Scientist: The target is protein S100-A11 from Muroidea.

Target sequence: MPTETERCIESLIAVFQKYSGKDGNNTQLSKTEFLSFMNTELAAFTKNQKDPGVLDRMMKKLDLNCDGQLDFQEFLNLIGGLAIACHDSFIQTSQKRI

Starting antibody Fv, heavy (HC) and light (LC) chains each numbered sequentially: VH: QVQLQESGAEVMKPGASVKISCKATGYPLLQRRTEWMKQRPGGGLEYIGEIYDLFDNEYYNEKFKGKATFTADTSSNTAYMQLSSLTSEDSAVYYCARGGPVLAYWGQGTTLTVSS VL: DIELTQSPATLSVTPGDSVSLSCRASQSIGRNLHWYQQKSHEPPRLLIKYASTRESGIPSRFSGSGSGTDFTLSINSVETEDFGMYFCGQIRGGSITFGGGTKLEIK

Backbone model:
């Protein structure tokens, strides 16, 4: 049986593959596929953004090799940034008691 | 190993602008806040503000609104602070630091001297 | 708007003395208070995080205590490399505050 951490990793890979590969392989997200992913899987985050250009700017920042697409490593940079932001907030909240 | 390398000392005239850089190594700058501080000679540390590059999110301490502007270049892993309309009150050492629940990693500091 | 007030402003001691530095917050910050050492021409160095947790590599002669509004940094048997400035600092979301500092100098 896979461990809990292994299941989380498998789920991230599966989500990436679900949204990638419209042009014949599952190795990259196009801009359209990235927007679909953000609006579906991270809808709560996307709705909290009041600037309609924010997703386009995020895509450009994540696309480090400037090929107009996101590979799995660039996708993980997004996931890592979100996880770090959430964890930092949790730590500060846990230290405010008293 | 996490390091932050700031640009070199600057001598500027009043009314000019300056841009200080902060290059991060050992972590993706994109994924963390970059904090900026000011320290006048013999003085304490003042918080200027922060940039969170991934989310295009910036915060400026009220005292520095209109004075400081933060940008970042994701591909070079470098954050920037521009100081505008320089006066002698802007003469200080400026630090960047990696954001987080504590500030464990600091740049070496950039000395700015504004004189006529 | 959290203010941090450090005292004393200057502390003159002989190596081997034990000292305590004070930091007071204008309102309760729980344990979100951190201590930094700054030597001449160097950036601040984190010593103590969350009021009492020593950062990795910091000598055991440094210790921190307190919570809420009153915090203390203690140095048992000051060594010559300990002379310099000491700051307390706190971090709250997008706001960071530092104390005015305590200078530890040789008598």

All structures and binding outcomes here are computed predictions, not measurements.

Does HC R32L/LC Y50Q cost us any binding?

Colleague: HC Arg32 grazes target Ile84, and LC Tyr50 rests against target Gln95. Yes, predicted binding is lost. Leu32 settles onto Ile84, but Gln50 has no lasting contact, and LC Arg31 loses its backbone hydrogen bond to Gln95. Removing the aromatic ring may be responsible, though the changes aren't separated.

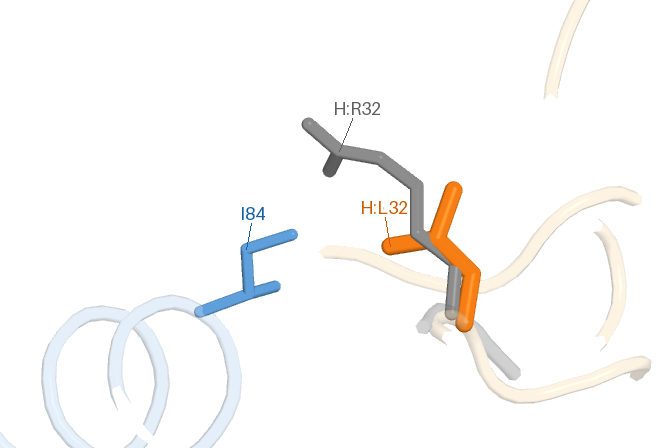
HC R32L beside target Ile84, with the old side chain gray, the new one orange and target residues blue. Throughout, dashed lines are the polar contacts of just the one model drawn; the text goes by what most predictions agree on, which may be fewer bonds.

Scientist: Describe HC Y52R/LC R31I's effect.

Colleague: HC Tyr52 skims target Gly81 and Ala85, while LC Arg31 bonds to target Gln95 and touches Ile98. The prediction: none. Arg52 meets Ala85 and HC Arg33 gains a salt bridge to target Asp88, but Ile31 disengages. Gains and losses may cancel.

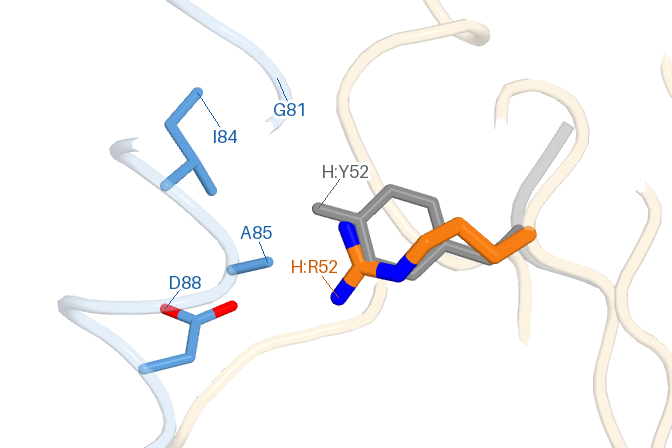
HC Y52R near target Gly81, Ala85 and Asp88.

Scientist: Would LC N32L/I91T bind any differently from the parent sequence?

Colleague: LC Asn32 lies against target Gln95, and LC Ile91 just reaches target Gln92. Yes, more strongly in the model, so both changes carry forward. Leu32 covers both glutamines, and Thr91's backbone hydrogen-bonds to Gln92. Together they probably fit this helix more closely.

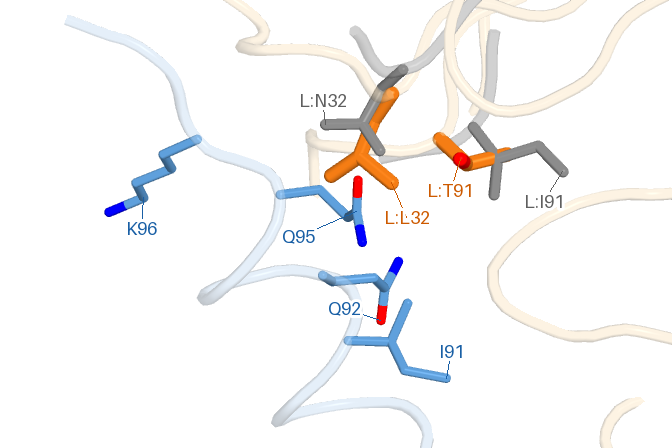
LC N32L/I91T near target Gln92 and Gln95.

Scientist: Tell me if LC T91L compromises binding.

Colleague: LC Thr91 supplies that bond to target Gln92. Yes, predicted binding is compromised. Leu91 loses the bond and only brushes Gln92, like the original isoleucine. A smaller side chain may let the backbone approach.

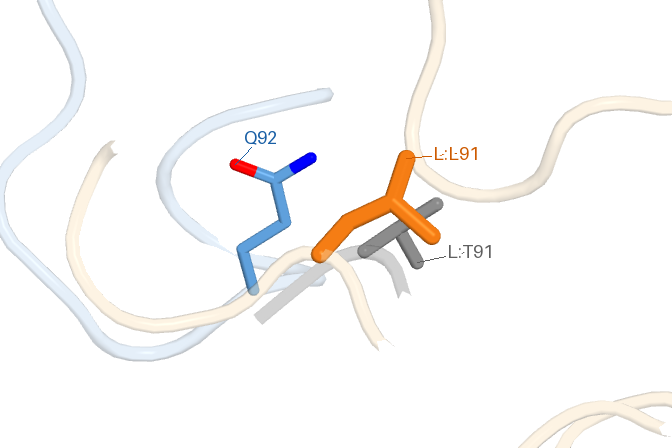
LC T91L beside target Gln92.

Scientist: What verdict would you give HC L54E/G100E?

Colleague: HC Leu54 nestles among target Met58, Leu62 and Gly81, and HC Gly100 grazes target Asp88. Very unfavourable: predicted binding drops sharply, and the complex can't be modelled reliably. Burying a charge among hydrophobic residues could do this, as could putting glutamate near Asp88.

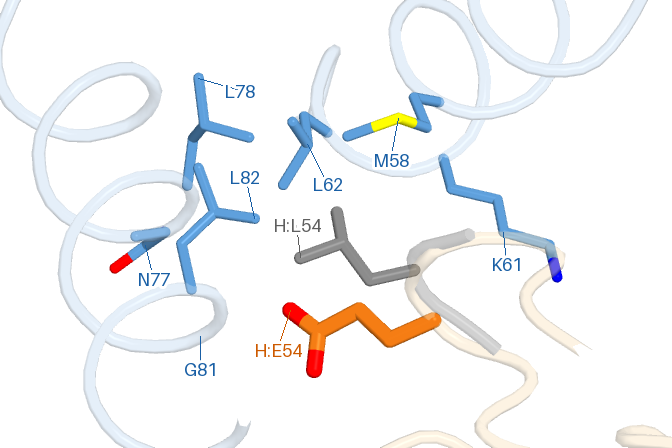
HC L54E among target Met58, Leu62 and Gly81.

Scientist: What's the likely effect of HC D56N?

Colleague: HC Asp56 forms a salt bridge with target Arg57 and touches Lys61. A large loss in binding is predicted. Asn56 hardly reaches Arg57. Since the shape is nearly unchanged, the missing negative charge is the likely cause.

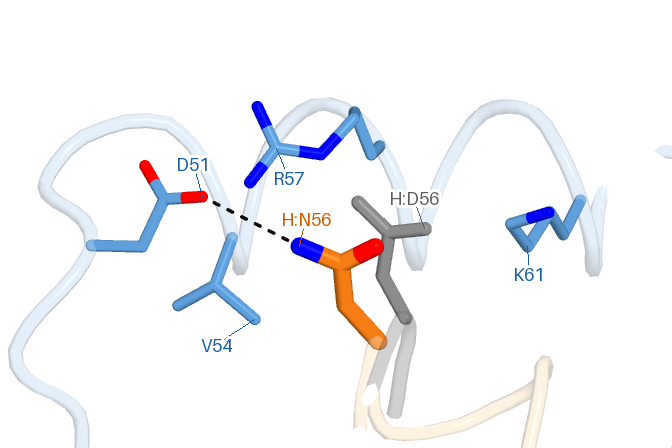
HC D56N near target Arg57 and Lys61.

Scientist: Does HC Q31F cost us anything?

Colleague: HC Gln31 hydrogen-bonds to target Asn77's backbone and lies against Gly80, Gly81 and Ile84. Yes, modelled binding weakens. Phe31 contacts target Leu62, Asn77 and Gly81, but cannot make that side-chain bond. HC Leu54 and Asp56 also lose contacts, suggesting the ring disturbs their fit.

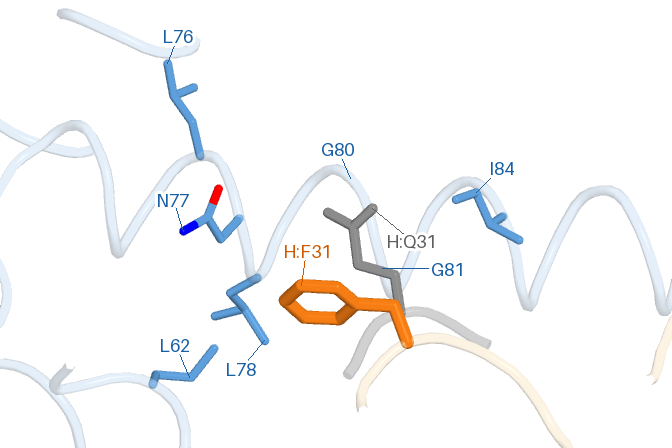
HC Q31F near target Leu62, Asn77 and Gly81.

Scientist: A verdict on HC P101Q/LC G30E?

Colleague: HC Pro101 sits against target Asp88 and Ile91, while LC Gly30 skims target Gln95 and Lys96. The prediction: decline. Gln101 only brushes Asp88 and target Gln92, Glu30 finds no stable partner, and LC Leu32 and Thr91 let go of Gln92. Losing proline's compact nonpolar surface may contribute.

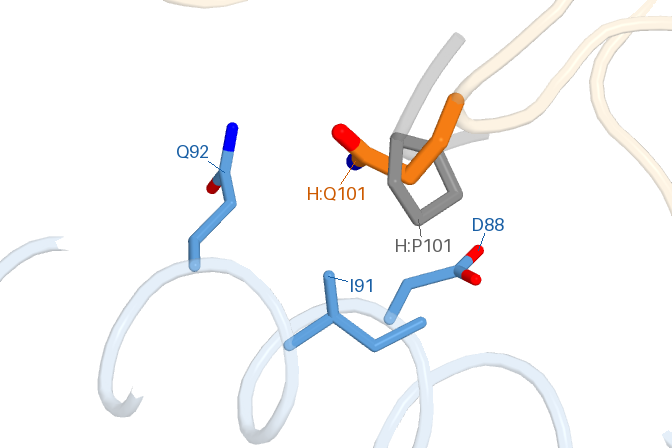
HC P101Q near target Asp88, Ile91 and Gln92.

Scientist: Would HC Q31F/LC R92D bind any differently?

Colleague: HC Gln31 bonds to target Asn77, and LC Arg92 sits near target Lys96, positive beside positive. Yes, far more weakly by prediction. Phe31 again lacks the bond, and Asp92 just grazes target Gln92 and Thr93 without pairing with Lys96. The drop exceeds that of Q31F alone, so aspartate seems to add a cost, which the contacts don't explain.

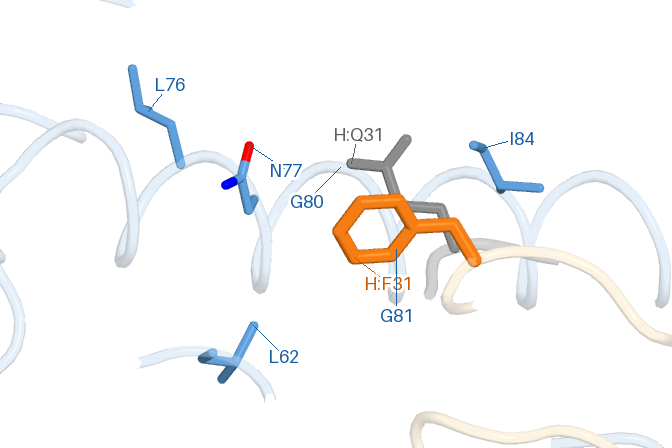
HC Q31F near target Asn77, Gly81 and Ile84.

Scientist: Tell me if HC Q31L/LC L32R compromises binding.

Colleague: HC Gln31 holds target Asn77, and LC Leu32 covers target Gln92 and Gln95. Yes, severely in the prediction, and no dependable binding arrangement emerges. Leucine cannot replace glutamine's hydrogen bond, and arginine brings a long, charged side chain into a close contact. Either could be responsible.

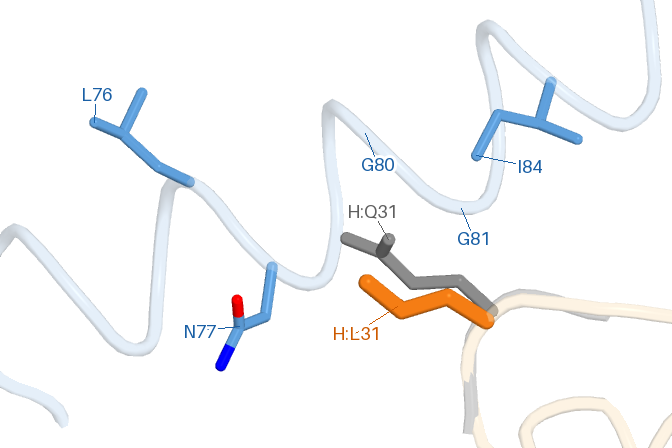
HC Q31L near target Asn77 and Ile84.

Scientist: Your verdict on HC P101I/LC L32I?

Colleague: HC Pro101 touches target Asp88 and Ile91, and LC Leu32 touches target Gln92 and Gln95. Neutral; predicted binding is flat, and the parent sequence stays. HC Ile101 meets Asp88 and Gln92, while LC Ile32 keeps both glutamines. Both sites seem to tolerate another modest nonpolar side chain.

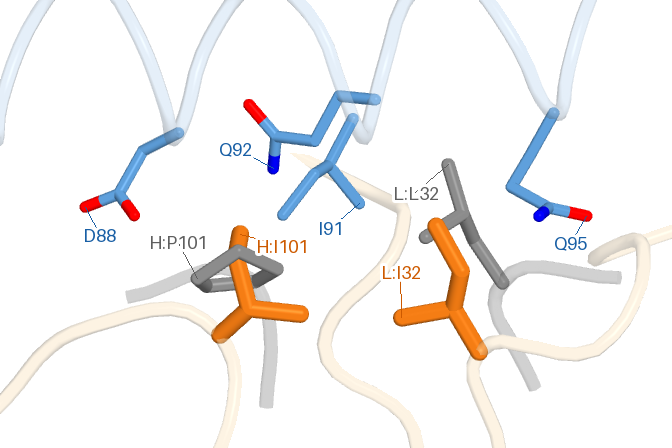
HC P101I/LC L32I near target Asp88, Gln92 and Gln95.

Scientist: What's the likely effect of HC P28L?

Colleague: HC Pro28, in the first heavy-chain binding loop, has no consistent target contact. A gain in binding is predicted, so the change joins the parent sequence. Leu28 reaches target Asn77, probably adding buried surface beside HC Gln31's hydrogen bond.

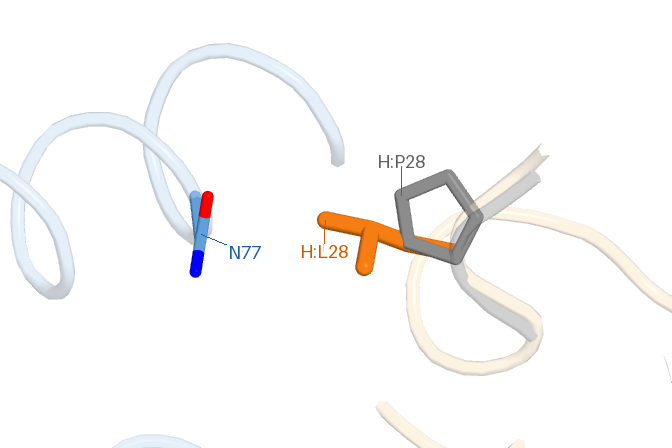
HC P28L beside target Asn77.

Scientist: Does LC R92N/G93E cost us any binding?

Colleague: LC Arg92 is still near target Lys96, and LC Gly93 has no regular partner. No, it gains predicted binding, and both changes are kept. Asn92 lightly touches target Gln92 and Lys96, and Glu93 grazes Gln92. Relief of charge repulsion is plausible, but R92D also removes that positive charge and its variant fares poorly, so the particular residues seem to matter.

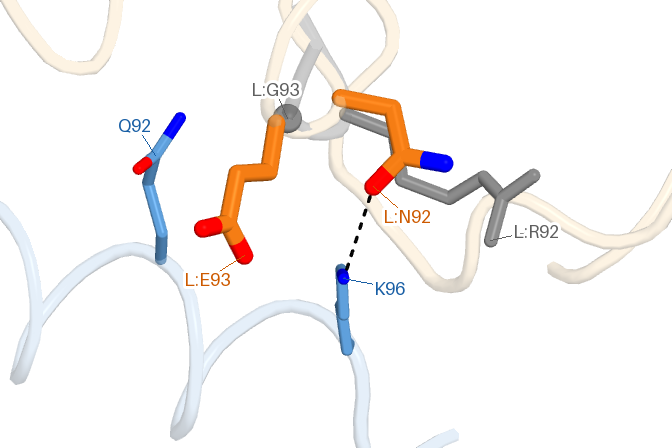
LC R92N/G93E near target Gln92 and Lys96.

Scientist: Describe HC R32Y's effect.

Colleague: HC Arg32 now rests against target Ile84. The prediction: none, so arginine stays. Tyr32 makes the same contact, suggesting that this position supplies surface and doesn't need a charge.

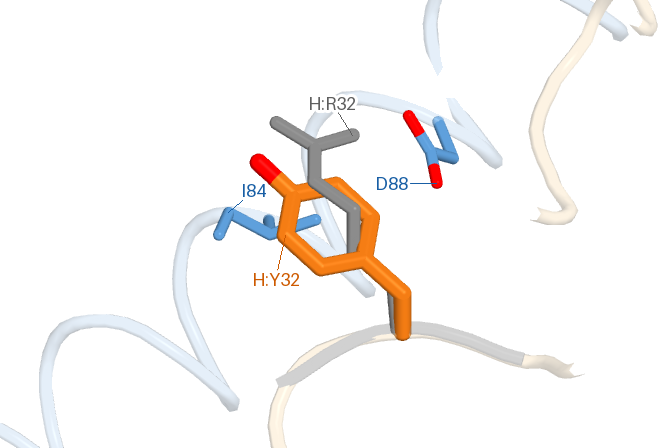
HC R32Y near target Ile84 and Asp88.

Scientist: Would LC G30L/E93F bind any differently?

Colleague: LC Gly30 skims target Gln95 and Lys96, and LC Glu93 grazes target Gln92. Yes, much more weakly in the model. Both new side chains press against Lys96, but LC Arg31 loses its bond to Gln95, and LC Leu32 and HC Pro101 leave Gln92. The added bulk may push the binder off this helix.

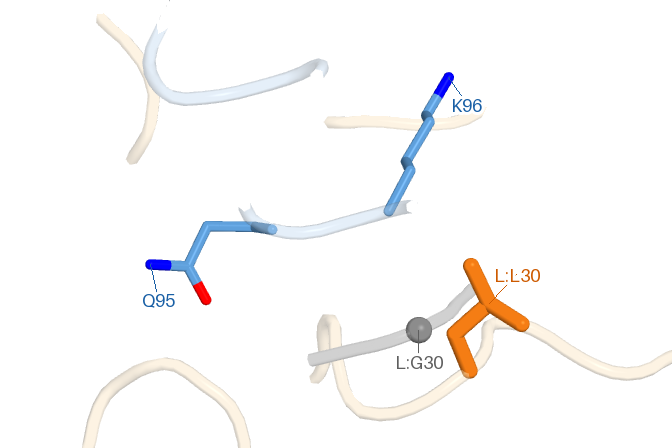
LC G30L near target Gln95 and Lys96.

Scientist: Tell me if HC D56Y compromises binding.

Colleague: HC Asp56 now forms salt bridges with both target Arg57 and Lys61. Yes, predicted binding falls. Tyr56 lies against both but cannot pair with their charges. That retained contact may explain why the loss is smaller than with asparagine, though the parent sequences differ.

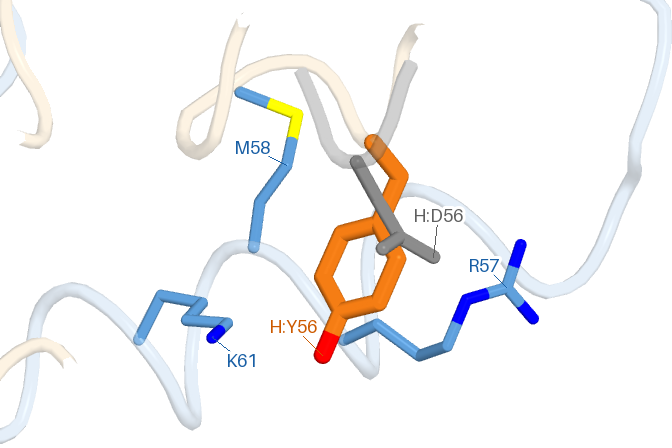
HC D56Y near target Arg57 and Lys61.

Scientist: What verdict would you give HC F55Y?

Colleague: HC Phe55 fills a hydrophobic pocket formed by target Phe45, Met58, Leu82 and Ala85. Unfavourable; predicted binding goes down. Tyr55 loses Ala85 while keeping the others. Its hydroxyl is probably costly to bury there.

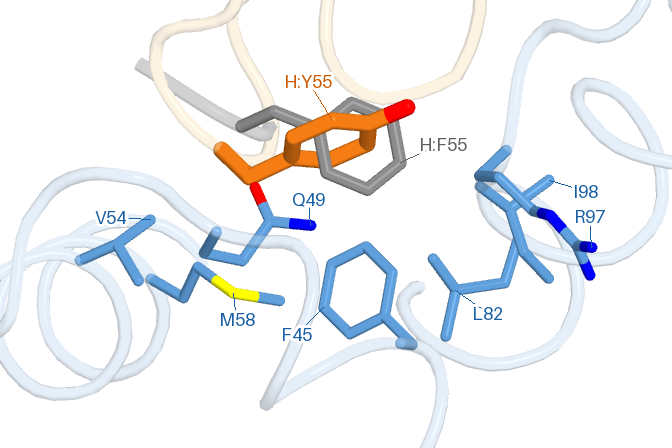
HC F55Y among target Phe45, Met58 and Leu82.

Scientist: Which design comes out best overall?

Colleague: The one combining HC P28L with LC N32L/I91T/R92N/G93E. It is predicted to bind far better than the start, with a confidently modelled interface.

Its sequence: VH: QVQLQESGAEVMKPGASVKISCKATGYLLLQRRTEWMKQRPGGGLEYIGEIYDLFDNEYYNEKFKGKATFTADTSSNTAYMQLSSLTSEDSAVYYCARGGPVLAYWGQGTTLTVSS VL: DIELTQSPATLSVTPGDSVSLSCRASQSIGRLLHWYQQKSHEPPRLLIKYASTRESGIPSRFSGSGSGTDFTLSINSVETEDFGMYFCGQTNEGSITFGGGTKLEIK

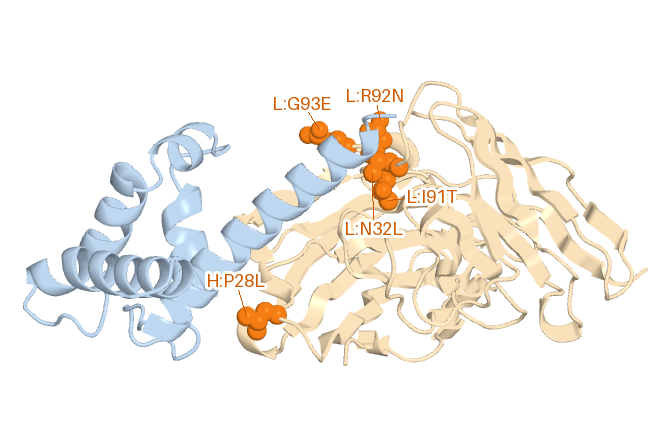
The final complex, target pale blue and binder pale orange, with side chains that differ from the start as orange spheres.

Scientist: So what does this target want from a binder?

Colleague: The predictions favor a hydrophobic core with specific polar contacts around it. HC Leu54 and Phe55 occupy the surface formed by target Phe45, Met58, Leu62 and Leu82. Beside them, HC Asp53 pairs with target Lys61, and HC Asp56 with both Arg57 and Lys61. At target Asn77, they favor a hydrogen bond from HC Gln31 and added contact from HC Leu28.

Along the target helix from Asp88 to Lys96, they favor modest nonpolar side chains at HC 101 and LC 32, with LC Tyr50 retained. Threonine is preferred to leucine at LC 91, although its hydrogen bond doesn't persist in the final model. Asparagine and glutamate do well as a pair at LC 92 and 93.

The predictions argue against polar groups in the hydrophobic core, removing the charge at HC 56, replacing HC Gln31 with a hydrophobic residue, and crowding target Lys96 with bulky side chains.